The surface this binder covers on its target, a CRISPR type III-associated protein domain-containing protein from Megamonas, is a mixed one: strand, helix and loop lie side by side, and acidic, basic, aromatic and greasy side chains sit close together. The binder is a nanobody that reaches it with all three CDR loops and a little framework. The chain shown for the target may be one domain of a longer protein. No binding was measured; the structures and the effects described here all come from a structure prediction model. Residues are numbered sequentially along each chain, not by an antibody scheme.

Target sequence: MGIYKIKIIAKSSLLLATNKSDITIDTQVIHDRYGMPYFPAKRFKGLLYESALEMAEISQEKWITIKEIDELFGISDSESNIRMENFYLPNYEQMCKDWQYLNNQYKGIFTKQSVLELYTDIRFQTAIDKETGTAKSTSLYNMQVIDQGTEFEGAIELVKDTDENLLILILALKNLRFVGAKRNRGYGEIYCKWENNEDRYNEVLNKLKNRVI

Starting binder sequence: QVKLEESGGGSVQTGGSLRLTCAASGRTLSVFAMGWFRQAPGKEREFVSGIRLLIGSTGYADSVKGRFTISRDNAKNTVDLQMNSLKPEDTAIYYCAANEDGHIAYYEDEYDYWGQGTQVTVSS

In the starting model, CDR1 lay near the target's strand residues R83 and M84, with binder S30 hydrogen-bonded to target E157. In CDR2, binder R52 formed salt bridges with target E85 and E93, while L54 sat against I3, E85, A155 and E157. CDR3 covered the helix and the loop around target R33: binder Y106 and Y107 supplied aromatic rings, and D109 and E110 paired with R33 by charge. Binder D62, from the framework, formed a salt bridge with target K97. This design was the first incumbent, the version each new mutation was judged against.

The first round combined T28W in CDR1 with H103W in CDR3. The old T28 packed against target R83, and H103 against the rings of Y88 and Y92. The pair was predicted to be severely harmful, and the incumbent stayed. The model did not settle on a reliable arrangement, so the new contacts cannot be read. Two much larger side chains may simply have been hard to fit, but the round cannot say which was the problem.

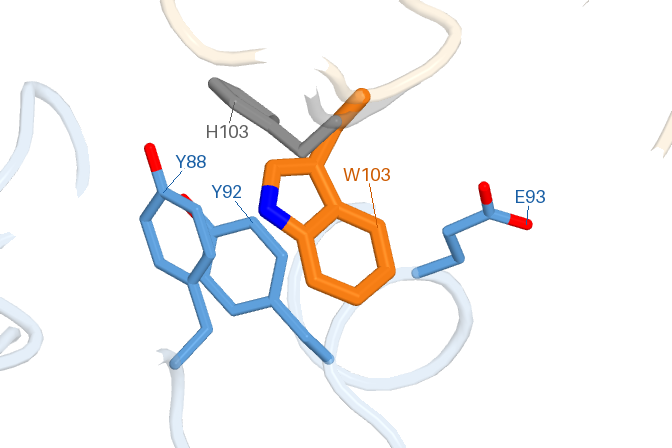
Close-up of H103W, with the old side chain in gray, the new one in orange, and target residues Y88, Y92 and E93 in blue. Here and below, any dashes link polar atoms that lie close in one sampled model; some don't hold up in repeat predictions, and the text doesn't count them.

Next came T28N with L54Q. T28 again started against target R83, while L54 in CDR2 filled a space bordered by I3, E85, A155 and E157. Together the mutations were predicted to destabilize the complex strongly, and the incumbent was kept. Here too the modelled placement was too uncertain to give trustworthy contacts. A likely contributor is the swap of a greasy leucine for a polar amide beside I3 and A155, though T28N was never separated from it.

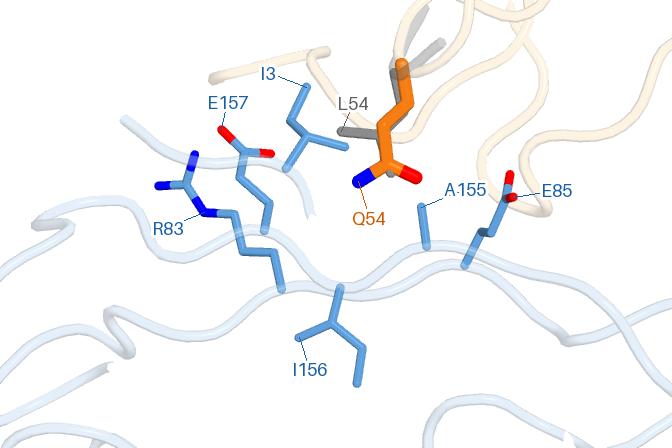
Close-up of L54Q, with target residues I3, R83, E85, A155, I156 and E157.

The following round made a single mutation, E110I, in CDR3. E110 had both packed on target R33 and formed a salt bridge with it. The change was predicted to be harmful, and the incumbent remained in place. I110 still touched R33 and added Y34, but an uncharged side chain cannot replace the salt bridge, which probably explains the loss. Contacts farther away went too: T28 with R83, S30 with E157, and D62 with K97.

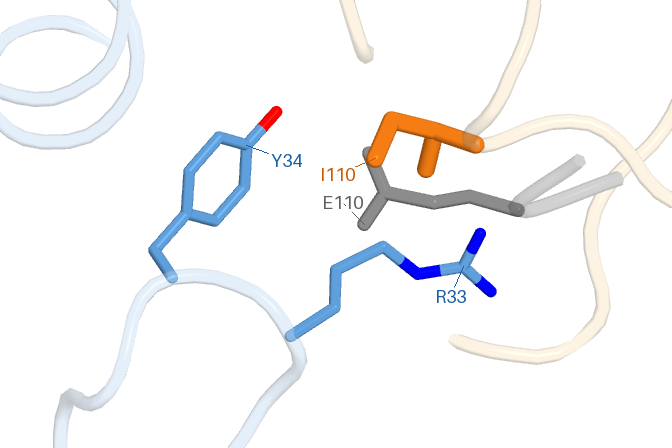
Close-up of E110I, with target residues R33 and Y34.

V31E and D101G were then tried together. V31 in CDR1 packed on target R83 and M84; D101 in CDR3 made only glancing contact with E85, N86 and Y88. The pair was predicted to be harmless, neither gaining nor losing anything notable, so the incumbent was not replaced. E31 kept the packing and its side chain formed a hydrogen bond to the backbone of M84, while G101 paired backbone to backbone with N86. Elsewhere, S30 exchanged its hydrogen bond to E157 for packing on R83, and T28 left R83. Gains and losses seem to have roughly cancelled.

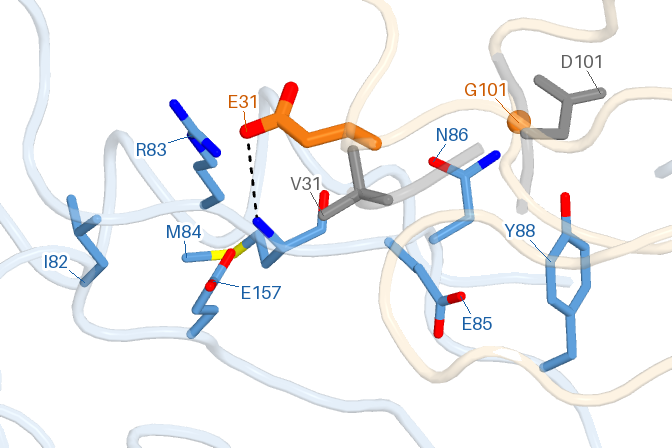
Close-up of V31E and D101G, with target residues I82, R83, M84, E85, N86, Y88 and E157.

R52S stood alone in the next round. R52, in CDR2, formed salt bridges with two target acids, E85 and E93, and also packed on E93. The mutation was predicted to destabilize the complex by a large margin, leaving the incumbent as it was. No dependable set of contacts emerged for S52. The probable reason is charge: serine is short and neutral, and leaves two acids without their basic partner.

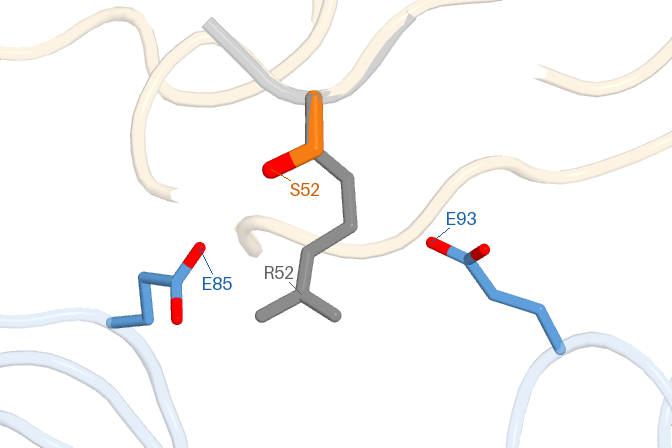
Close-up of R52S, the variant laid onto the earlier design's pose, with target residues E85 and E93.

T28F was paired with Y107W in the round after that. T28 packed on target R83, and Y107, in CDR3, lay against R33, Y34 and Q100. The model predicted the combination to be harmful, and the incumbent stood. F28 found no lasting partner on the target. W107 gained a hydrogen bond to Y34 and kept Q100, but no longer packed on R33, and neighboring Y106 lost its own contact with Q100. The bulkier ring may have disturbed this corner, though the two mutations cannot be judged apart.

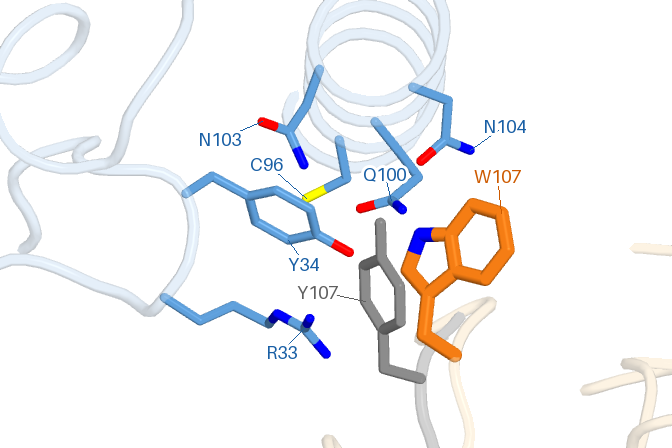
Close-up of Y107W, with target residues R33, Y34, C96, Q100, N103 and N104.

Another double mutation followed, D101Y with H103Y, both in CDR3. D101 only grazed target E85, N86 and Y88, whereas H103 packed on Y88 and Y92. The predicted effect was strongly harmful, and the incumbent was retained. Y101 still only grazed the same residues, and Y103 still packed on the same two rings, so the local contacts do not explain so large a drop. Losses did appear elsewhere: V31 from M84, Y106 from C96, and the D62 salt bridge with K97.

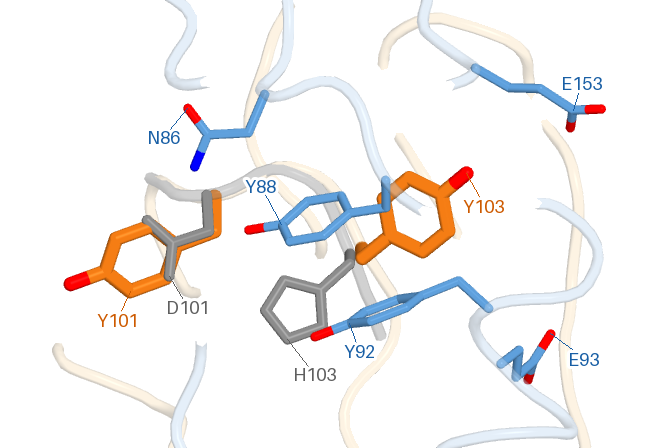
Close-up of H103Y and D101Y, with target residues N86, Y88, Y92, E93 and E153.

Position 107 was then changed alone, by Y107R, again starting from a tyrosine in contact with target R33, Y34 and Q100. This was predicted to destabilize the complex, and the incumbent was not displaced. R107 kept only Q100. E110 gained contacts with Y34, and D109 a backbone hydrogen bond to R33, but T28, S30 and D62 lost theirs with R83, E157 and K97. Like charges repel, so a second arginine beside target R33 is a plausible cause.

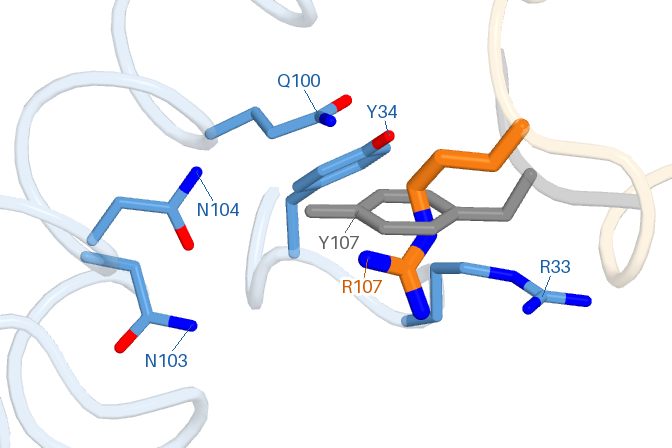
Close-up of Y107R, with target residues R33, Y34, Q100, N103 and N104.

V31L and D101W made up the next round. V31 packed on target R83 and M84, and D101 still had only its light touch on E85, N86 and Y88. The model predicted the pair to be harmless, with no real change in either direction, so the incumbent carried on. The binder's placement shifted. L31 barely reached M84 and E85, but W101 packed on R33, Y34, Y92 and C96 and hydrogen-bonded to Y92. T28 and S30 lost their contacts with R83 and E157, and L54 moved off A155. The large aromatic side chain apparently bought new contacts at the price of old ones.

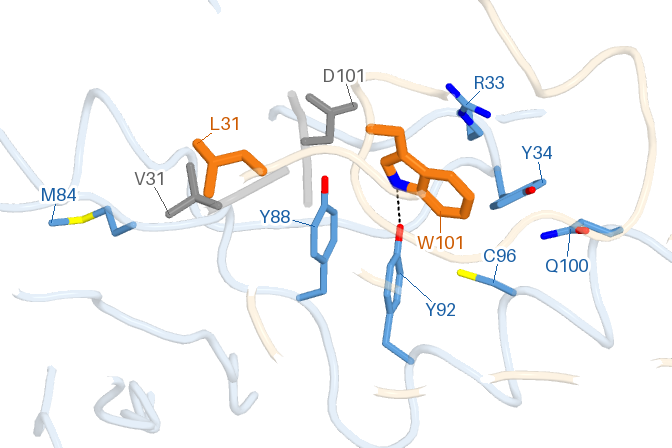
Close-up of D101W and V31L, with target residues R33, Y34, M84, Y88, Y92, C96 and Q100.

D101K and Y107E came together next, the first replacing the lightly placed aspartate and the second the tyrosine against target R33, Y34 and Q100. The result was predicted to be neutral, and the incumbent held its place. K101 touched N86 and Y88 only lightly. E107 packed on R33 and Q100 and formed a hydrogen bond to Q100, while E110 gained one to Y34. An acid near R33 is a reasonable match of charge, which may have offset the lost ring.

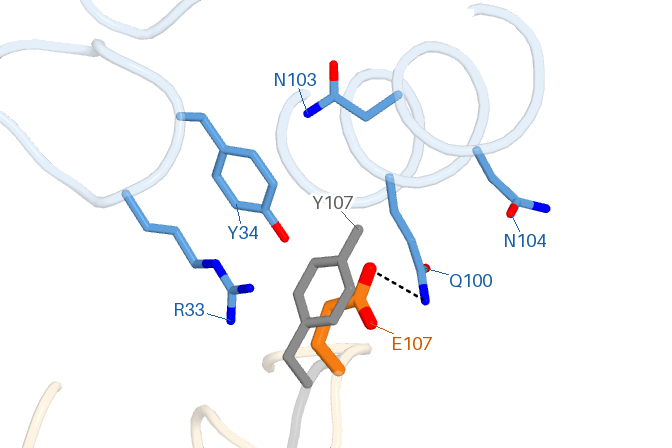
Close-up of Y107E, with target residues R33, Y34, Q100, N103 and N104.

Y107H was tested alone in the round that followed, once more replacing the ring that spanned target R33, Y34 and Q100. It was predicted to be harmful, and the incumbent survived. H107 packed on R33 and hydrogen-bonded to it, but gave up Y34 and Q100. Y106 also lost Q100, and V31 lost M84. Histidine's smaller ring probably covered less of this area.

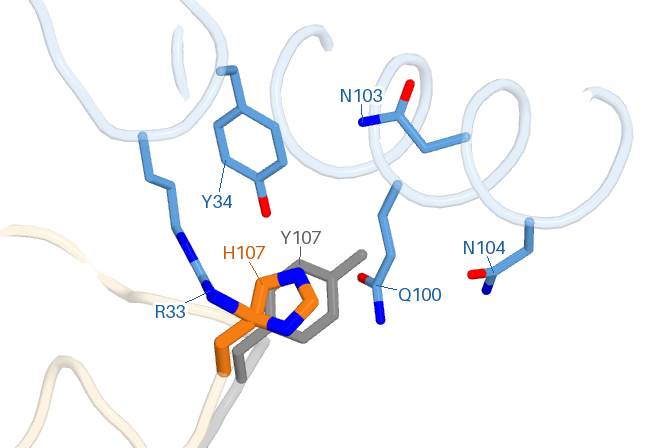
Close-up of Y107H, with target residues R33, Y34, Q100, N103 and N104.

The next mutation was L29F in CDR1, at a leucine that had no lasting contact with the target. It was predicted to stabilize the complex, and the L29F design became the new incumbent. F29 packed on target S80 and R83, and its backbone formed a hydrogen bond to R83. The backbone of V31 also hydrogen-bonded to R83, and F32 now packed on R83 and M84. T28 and S30 lost their earlier contacts with R83 and E157, evidently an affordable cost. The larger aromatic side chain likely helped by reaching a surface that leucine had left uncovered.

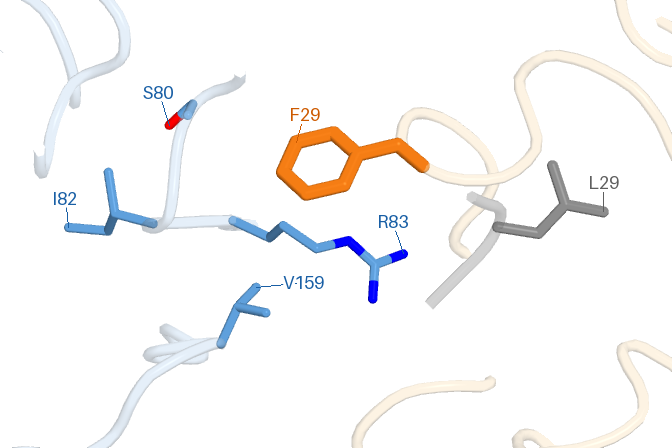
Close-up of L29F, the old binder laid onto the new pose, with target residues S80, I82, R83 and V159.

From that incumbent, F32L was combined with Y107H. F32 packed on target R83, M84 and E85, and Y107 on R33, Y34 and Q100. The pair was predicted to be helpful, so both mutations were carried forward in a new incumbent. L32 kept R83 and E85, H107 kept R33, and L54 regained its packing on I3, although H103 lost a hydrogen bond to Y88. The contacts at the two mutated positions became fewer, so they do not account for the gain. Y107H had been harmful alone in the earlier background; whether F32L or the changed surroundings made the difference is unresolved.

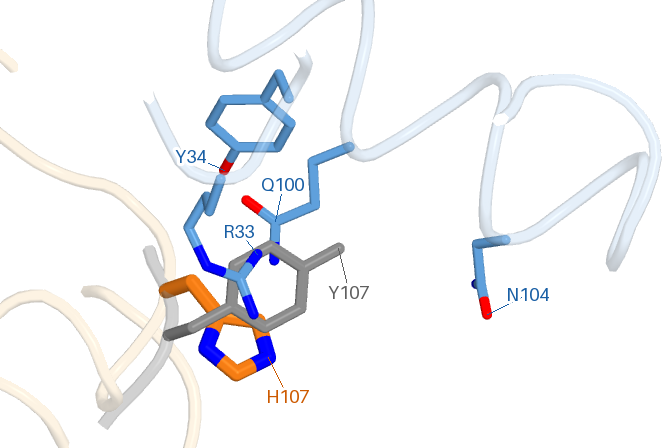
Close-up of Y107H, with target residues R33, Y34, Q100 and N104.

D101N and I104F were the next pair, both in CDR3. By now D101 was joined to target N86 by a backbone-to-backbone hydrogen bond and another hydrogen bond, while I104 packed on E93 and made a backbone hydrogen bond to it. Together the mutations were predicted to be helpful, and the design carrying both became the incumbent. N101 kept the backbone pairing and now packed on N86 and Y88. F104 packed on E93 without the backbone hydrogen bond. Closer packing by N101 may have contributed, but the share owed to each mutation is unknown.

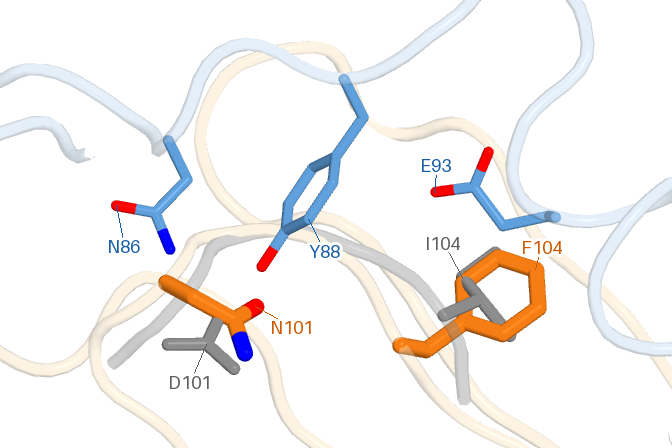
Close-up of D101N and I104F, with target residues N86, Y88 and E93.

F104L and Y106R were then introduced together. F104 packed on target E93, and Y106 on the helix residues C96 and K97. The double mutation was predicted to destabilize the complex, and the incumbent was left unchanged. L104 kept E93 and regained the backbone hydrogen bond, but R106 had only faint contact with Y34, K97 and Q100, and H103 lost both its packing on and hydrogen bond to E93. Placing a positive arginine near positive K97 is a likely part of the trouble, although F104L was not tested separately.

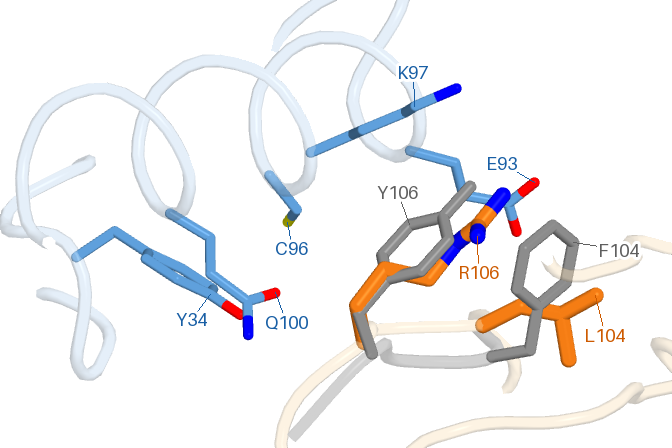
Close-up of Y106R and F104L, with target residues Y34, E93, C96, K97 and Q100.

R52P and E110D formed the following round. R52 held its salt bridges with target E85 and E93, and E110 its salt bridge and packing with R33. The predicted effect was heavily destabilizing, and the incumbent remained. D110 preserved both kinds of contact with R33, but P52 had no steady contact at all. The binder shifted, and F29 lost R83 and V159. Losing the positive charge opposite two acids probably mattered, in line with the earlier R52S result.

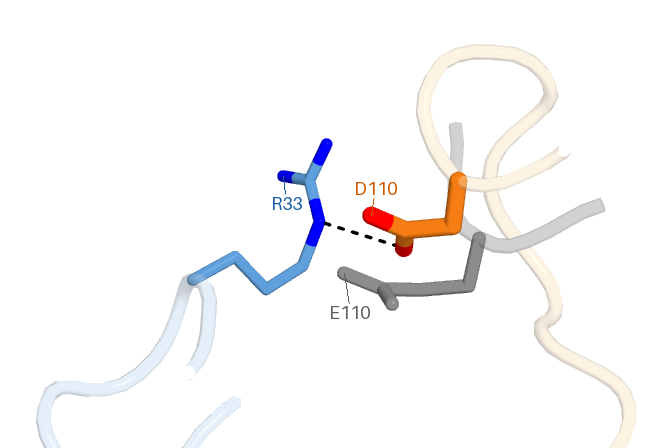
Close-up of E110D, with target residue R33.

A single mutation, L32Q, came next, at the CDR1 leucine that packed on target R83. It was predicted to be harmful, again by a large margin, and the incumbent was kept. Q32 only skimmed R83 and M84. The effects spread: L54 lost I3, N101 its packing on N86, and H103 its packing on E85. A polar amide is probably a poor substitute for a greasy side chain here.

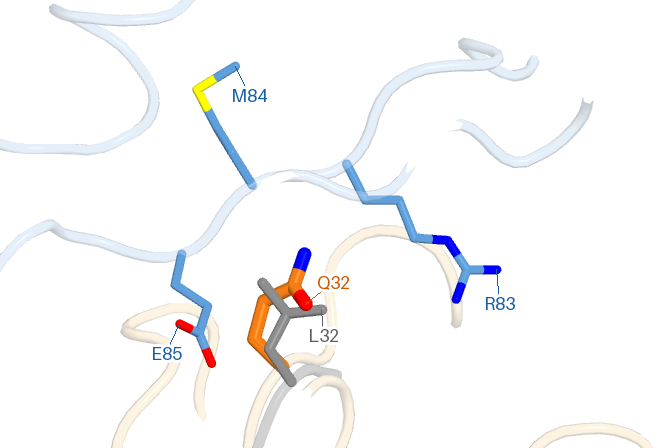
Close-up of L32Q, with target residues R83, M84 and E85.

I55V in CDR2 was then joined with G102N in CDR3. I55 packed on target K5, and G102 brushed against E85. The combination was predicted to be severely destabilizing, so the incumbent was not replaced. V55 still packed on K5, and N102 even gained a hydrogen bond to N86. Yet N101 lost both its backbone pairing and its packing with N86, and L54 lost I3. Adding a side chain where glycine had none may have upset N101, but the pairing of mutations leaves this open.

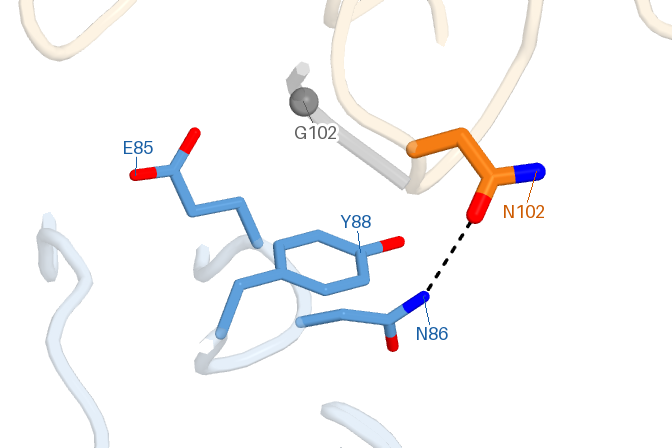
Close-up of G102N, with target residues E85, N86 and Y88.

The best design overall is therefore the incumbent carrying L29F + F32L + D101N + I104F + Y107H, predicted to be far better than the starting binder.

Final binder sequence: QVKLEESGGGSVQTGGSLRLTCAASGRTFSVLAMGWFRQAPGKEREFVSGIRLLIGSTGYADSVKGRFTISRDNAKNTVDLQMNSLKPEDTAIYYCAANENGHFAYHEDEYDYWGQGTQVTVSS

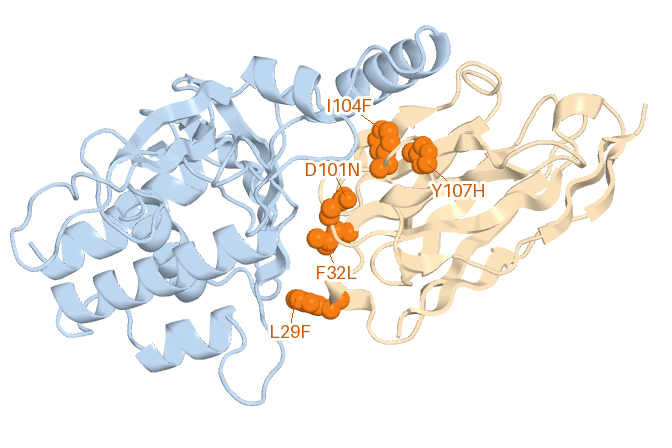
The whole final complex, with the target in pale blue, the binder in pale orange, and the side chains that differ from the start shown as orange spheres.

What the predictions favor at this target is a binder that answers its charges and keeps greasy side chains where the surface is greasy. Position 52 carries much of the interface: it calls for arginine, facing target E85 and E93, and both replacements came with large predicted losses, one of them alone. Around target R33, acids at 109 and 110 suit the positive charge. Losing the acid at 110 to isoleucine was harmful, while aspartate there kept the salt bridge but was never judged alone.

In CDR1, phenylalanine at 29 is the clearest single gain, and position 32 needs a greasy side chain, not glutamine. Leucine at 54 looks worth keeping against target I3 and A155, though its only replacement came in a pair. Position 103 appears to favor histidine, since tryptophan and tyrosine both appeared in strongly harmful pairs, and 106 an aromatic ring away from the positive charge of K97, with the same caution. At 107, arginine is best avoided; histidine depended on its background, and glutamate was tolerated in a pair.

Position 101 is more forgiving, accepting glycine, tryptophan or lysine in harmless pairs, with asparagine in the best design. Mutations at 28 never helped, and its early contact with R83 proved dispensable. Changes at 55 and 102 deserve care until they are tested separately.